The antibody Fv covered a surface of β-strands and adjoining loops on the PH domain of human pleckstrin homology domain-containing family B member 1. This surface combined a run of acidic residues with several basic side chains and exposed hydrophobic ones.

Target sequence: ALVRGGWLWRQSSILRRWKRNWFALWLDGTLGYYHDETAQDEEDRVLIHFNVRDIKIGPECHDVQPPEGRSRDGLLTVNLREGGRLHLCAETKDDALAWKTALLEANS

Starting design: VH: EVQLVQSGAEVKKPGSSVKVSCKASGGNFKRYVISWVRQAPGQGLEWMGGINLDEGGTNYAQKFQGRVTITADESTSTAYMELSSLRSEDTAVYYCARLRISKNSVRSWGQGTLVTVSS VL: NFMLTQPHSVSESPGKTVTISCTRSSGHIAVSYIYWYQQRPGSAPTTVIYRDNKRPSGVPDRFSGSIDSSSNSASLTISGLKTEDEADYYCQSISNLTLLEVFGGGTKLTVL

Computed backbone of the complex, before any changes:
Amino acid sequence: ALVRGGWLWRQSSILRRWKRNWFALWLDGTLGYYHDETAQDEEDRVLIHFNVRDIKIGPECHDVQPPEGRSRDGLLTVNLREGGRLHLCAETKDDALAWKTALLEANS
Amino acid sequence: EVQLVQSGAEVKKPGSSVKVSCKASGGNFKRYVISWVRQAPGQGLEWMGGINLDEGGTNYAQKFQGRVTITADESTSTAYMELSSLRSEDTAVYYCARLRISKNSVRSWGQGTLVTVSS
Amino acid sequence: NFMLTQPHSVSESPGKTVTISCTRSSGHIAVSYIYWYQQRPGSAPTTVIYRDNKRPSGVPDRFSGSIDSSSNSASLTISGLKTEDEADYYCQSISNLTLLEVFGGGTKLTVL
């Protein structure tokens, strides 16, 4: 069952280019990202349950710039216990905060 | 099904370089991750590195960092792996393998390319 | 970085069931997808399981994959063993986040 869904900018891991993906947080604690909101063509998934070290929002985000034309207020960085990072950008600060809340709840 | 056809076997001297090609037919080459994997005689599979053609980035296994270069030519749907400063322990079968970025992705494998490094 | 540990060899009689384990040394097994490959002598590997538990077209339904969070492992199960199943089997973890791929050490399956 879907806990939260929405479009987010995602920064690619190696070349650090910004892409838009549909993100879906599922009840089992996985965060999938997809080509579009049908959630039919999964690009990858991230286990959130017990795997989040911390989540930084806006000015707390280090070593990342928002997508061109976007505010730093929408930035959201998910630091994983395994050492990976997921750099995202929401449309607004409120949307970033809502995502942080949902992800922290899925972590527990 | 996507076919991956690799260049033929090579015999190389120590200290030289080898460049193995991997031509993909069928499918959408730009949506692929192409990985290079080798297998020394009697040994297991060893990942060397890969290229994400959708995003353009490469990553290499630490063991091969500095010796391996992975590139691709989208116009010919061909990926390349170049291994430099060859040693006798680099004698192996070199495979390319492809993963399409999608939920239905099955990894396809090339036929392998034997590279023999003899002193 | 982490390792995937497989038994070096397993054997079982035709018609029986075998399970090959793939244990992750650090981090959680479920954070990336697990693939399973079969390799017969002199041949390239072929995929028998992708994305944890899915079978490619043409792979018999007696092959199945599973993930066990409690033991931090993946498993390949082959039921109704046939002599043609005698091969080397490799698990692999693949993450598109980092482009890192990790192979298990491989398991030789002997069908006696």

All structures and effects on binding were computed, reflecting a model's assessment of the interface, and none was measured. Binder residues carry the prefix H: (heavy chain) or L: (light chain), target residues carry none, and numbering is sequential along each chain. Each variant was built on, and compared with, the best design up to that point, termed the working design.

## Variant H:E55->V

In CDR-H2, H:E55 formed salt bridges with R10 and K19, lay against S12 and made a backbone hydrogen bond to R17. With valine, predicted affinity fell steeply, and the substitution was dropped. The complex could not be modelled reliably. Pairing with the basic residues probably outweighed any repulsion between the glutamate and nearby E43.

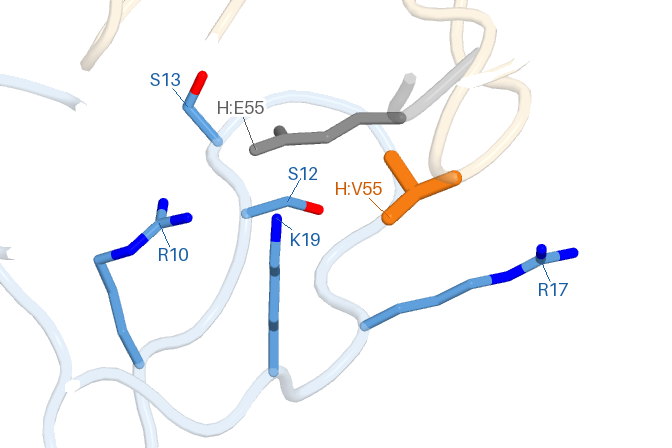
H:E55->V beside R10, S12, R17 and K19, with the old side chain gray, the new one orange and target residues blue. In every panel, a dashed line is a polar contact in that particular model; the text counts only contacts that most of the models share.

## Variant H:S102->G

H:S102, in CDR-H3, only grazed D41 and E42. Glycine here gave what was predicted to be a far better binder, which became the working design. It made similarly faint contacts, now including E43, too slight to explain the gain. Its backbone freedom may have helped the loop settle against the acidic run.

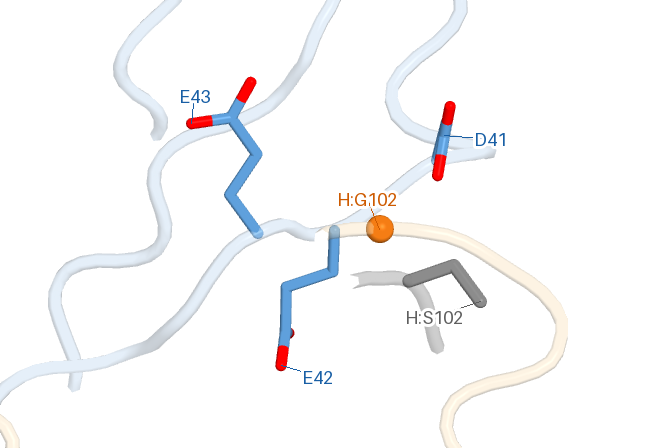
H:S102->G with target residues D41, E42 and E43.

## Variant L:Y33->F

L:Y33 of CDR-L1 hydrogen-bonded to E42 and rested against both E42 and R45. The sequence containing phenylalanine was predicted to bind far more loosely and was set aside. The ring still met R45, but the bond and packing with E42 were gone, suggesting that the hydroxyl had anchored that carboxylate.

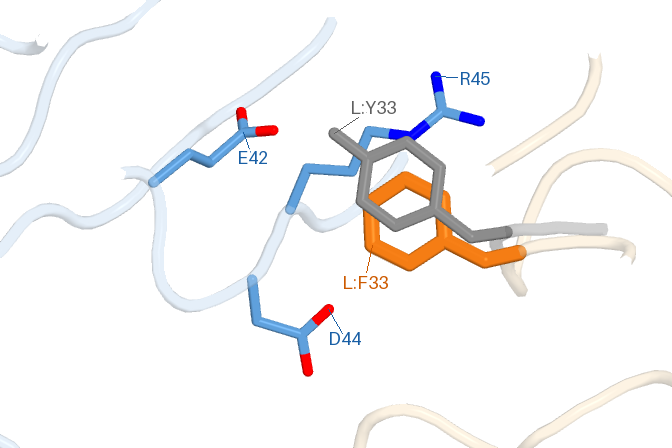
L:Y33->F with target residues E42, D44 and R45.

## Variant L:V31->Y

Also in CDR-L1, L:V31 sat against L47 and E82. The predicted outcome of introducing tyrosine was a large loss of affinity, so valine stayed. No dependable binding geometry emerged, although one plausible reading is that the site had no room for an aromatic ring.

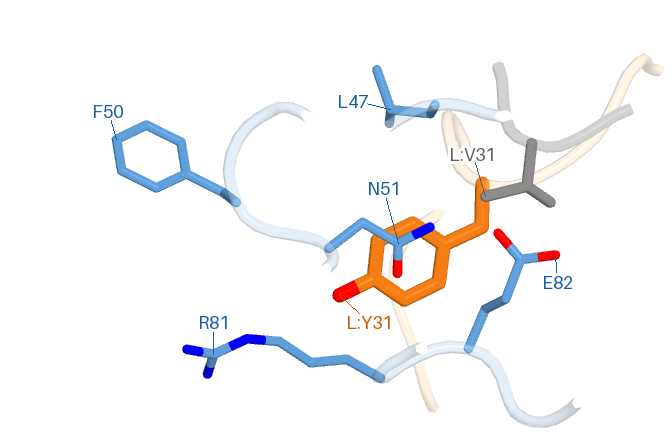
L:V31->Y with target residues L47, F50, N51 and E82.

## Variant H:I101->Y

H:I101 of CDR-H3 packed against E43. Its replacement by tyrosine was computed to be strongly affinity-reducing and was not kept. Tyrosine also lay against E43, so the contacts did not account for the result. The longer, flat side chain may have fitted less well than compact isoleucine.

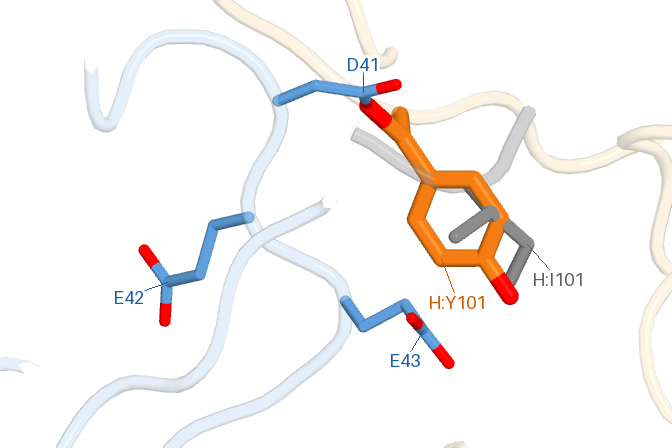
H:I101->Y near D41, E42 and E43, with the old binder superimposed on the new pose.

## Variant L:N96->L

In CDR-L3, L:N96 lay against D44 and hydrogen-bonded to it and to the backbone of R45. For the leucine variant, predicted affinity rose sharply, and the substitution was carried forward. Leucine packed against D44 and made a backbone hydrogen bond to it, while the bond to R45 and the packing of L:V31 on L47 were lost. Nonpolar packing may have been worth more here than an amide, which is costly to strip of water.

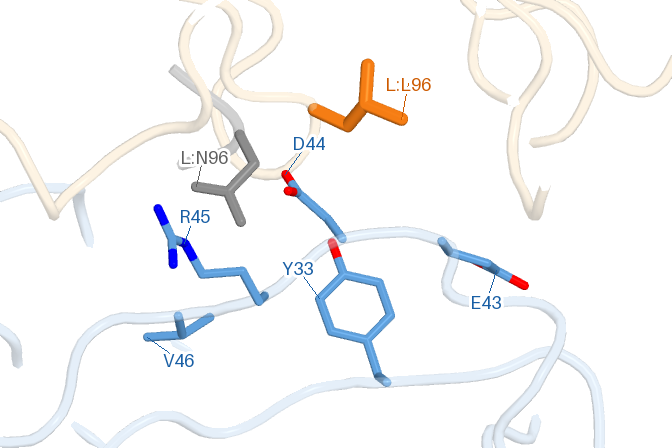
L:N96->L with target residues E43, D44, R45 and V46.

## Variant L:L97->V

The adjacent L:L97 made backbone hydrogen bonds to S13 and D44 and leaned on L86. Valine was predicted to make a far poorer binder, and leucine was retained. Both bonds survived, but the side chain met the target's Y33 instead of L86. The shorter, β-branched residue probably could not reach that hydrophobic partner.

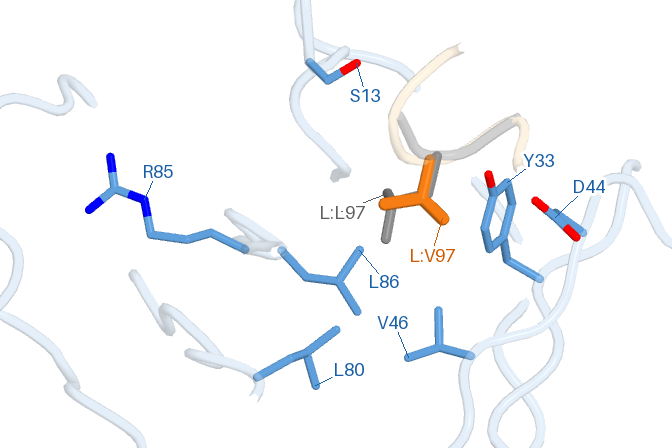
L:L97->V with target residues S13, Y33, D44 and L86.

## Variant L:H28->Y

In the working design, L:H28 of CDR-L1 only brushed L47 and E82. The sequence containing tyrosine was predicted to bind about as tightly and was not adopted. The larger ring packed against L47, N51 and E82, while the salt bridge from H:R100 to D41 disappeared. The gain and loss may have offset each other.

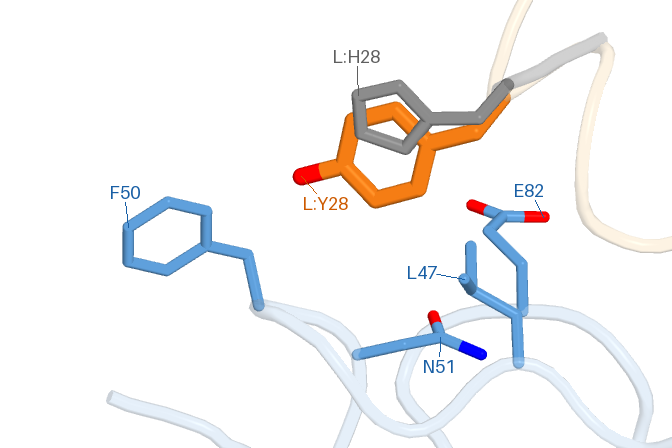
L:H28->Y with target residues L47, F50, N51 and E82.

## Variant L:T98->F

L:T98, in CDR-L3, made marginal contact with S13, I14 and G83. The predicted outcome for phenylalanine was a gain of affinity, and it entered the working design. Its ring settled onto L80 and G84, probably burying a nonpolar patch that threonine was too small to cover.

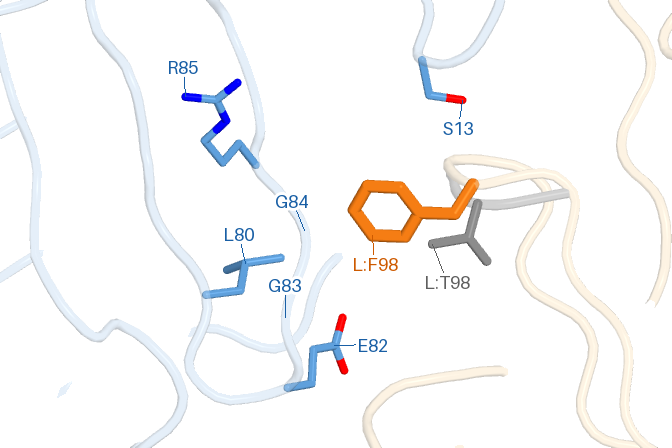
L:T98->F with target residues S13, L80, G83 and G84.

## Variant L:D52->Y

L:D52 of CDR-L2 formed a salt bridge with R45. Tyrosine was computed to be roughly affinity-neutral, and aspartate remained. The new residue hydrogen-bonded to R45 and lay against it, which apparently compensated for the lost charge pair.

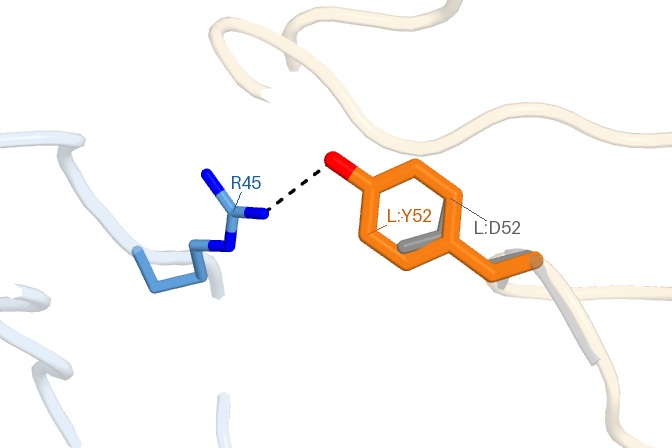
L:D52->Y with target residue R45.

## Variant H:R107->Y

H:R107, in CDR-H3, had no persistent contact with the target. For the tyrosine variant, predicted affinity stayed about level, leaving the working design unchanged. Tyrosine found no lasting partner either, consistent with a position outside the interface.

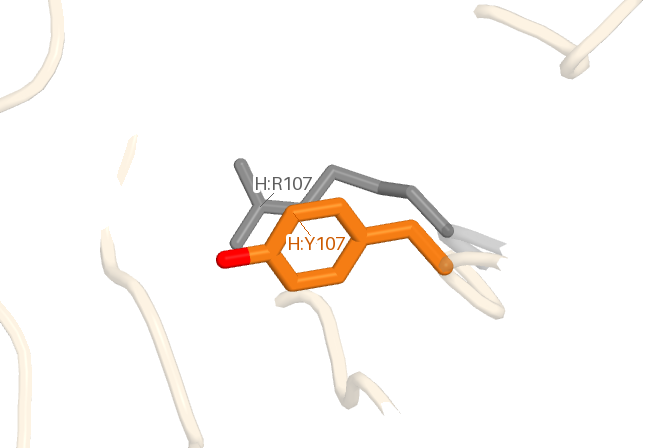
H:R107->Y, with no target residue near enough to be drawn.

## Variant L:L96->I

L:L96 of CDR-L3 engaged D44 through packing and a backbone hydrogen bond. Isoleucine was predicted to give a better binder and was carried forward. The contacts were unchanged and offered no explanation. Branching nearer the backbone may have steadied the loop while preserving the nonpolar character of leucine.

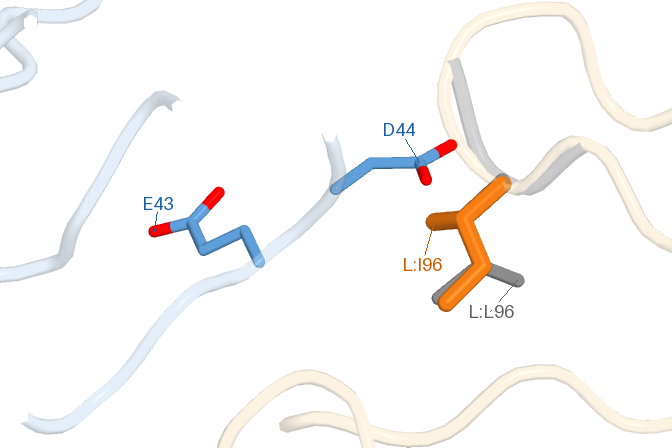
L:L96->I with target residues E43 and D44.

## Variant H:R100->D

H:R100 of CDR-H3 formed a salt bridge with D41. The sequence containing aspartate was predicted to bind with much the same tightness, and arginine stayed. Aspartate made no stable target contact, but H:R31 in CDR-H1 gained a salt bridge with E43. Either this compensated, or the original pair had contributed little.

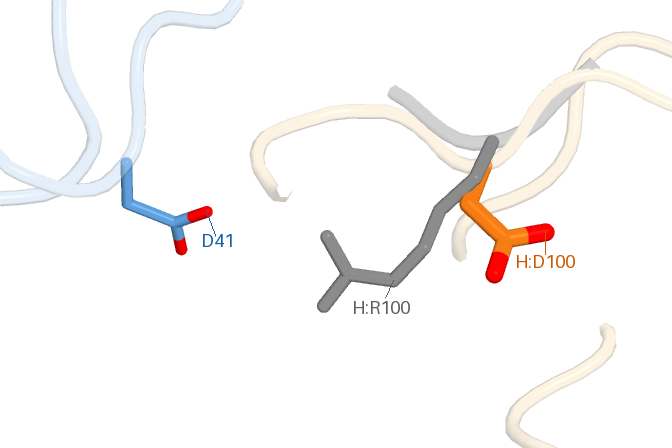
H:R100->D with target residue D41.

## Variant L:F98->S

In CDR-L3, L:F98 now covered L80, G84 and R85. The predicted outcome for serine was a loss of affinity, so phenylalanine was kept. Serine merely skimmed S13 and I14. Elsewhere, L:H28 lost L47, L:D52 lost R45 and L:L97 lost L86, while H:R31 gained H35, L:R24 gained E82 and L:H28 gained F50. As with threonine, a small polar residue seemed unable to match the ring's packing.

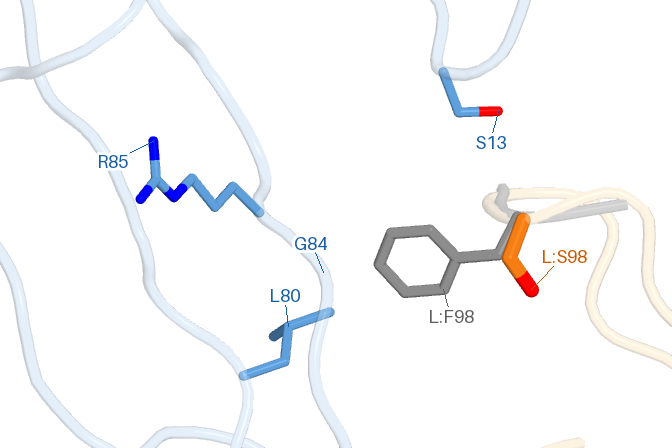
L:F98->S with target residues S13, L80, G84 and R85.

## Variant L:V31->G

L:V31 of CDR-L1 rested on L47 and E82. Glycine was computed to be approximately affinity-neutral and was not taken up. It scarcely reached either residue, but E82 gained a salt bridge with L:R24 and a backbone hydrogen bond with L:H28, while H:R31 lost its bridge to D41. Taken with the tyrosine variant, this suggested that the site tolerated lost bulk much better than added bulk.

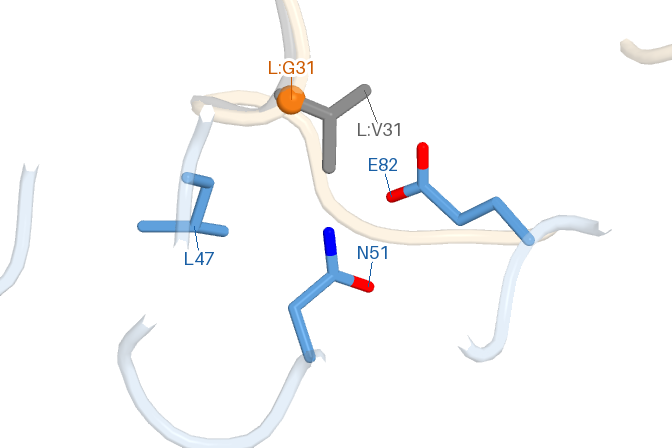
L:V31->G with target residues L47, N51 and E82.

## Preferences of the target surface

The best design overall carried H:S102->G/L:N96->I/L:T98->F. Its interface was modelled with confidence, and it was predicted to bind far better than the starting design.

Final design: VH: EVQLVQSGAEVKKPGSSVKVSCKASGGNFKRYVISWVRQAPGQGLEWMGGINLDEGGTNYAQKFQGRVTITADESTSTAYMELSSLRSEDTAVYYCARLRIGKNSVRSWGQGTLVTVSS VL: NFMLTQPHSVSESPGKTVTISCTRSSGHIAVSYIYWYQQRPGSAPTTVIYRDNKRPSGVPDRFSGSIDSSSNSASLTISGLKTEDEADYYCQSISILFLLEVFGGGTKLTVL

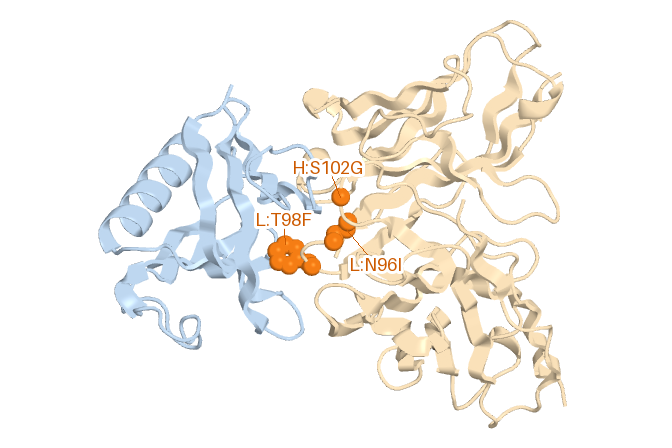
The final complex, with the target pale blue, the binder pale orange and side chains that differ from the start as orange spheres.

The predictions favored a hydrophobic CDR-L3 held by backbone hydrogen bonds to S13 and D44. At L:96, isoleucine surpassed leucine, which far surpassed asparagine. Leucine at L:97 reached L86, and phenylalanine at L:98 covered the patch around L80. On the charged part of the surface, they favored glutamate at H:55 facing R10 and K19, the hydroxyl of L:Y33 on E42, and isoleucine at H:101 against E43, followed by glycine at H:102.

The substitutions tried at L:28, L:52, H:100 and H:107 made little predicted difference, so neither a salt bridge nor added packing was by itself a sign of importance. The predictions argued against tyrosine's bulk at L:31 or H:101, a shorter side chain at L:97, a small polar one at L:98, and removal of either the H:E55 carboxylate or the L:Y33 hydroxyl.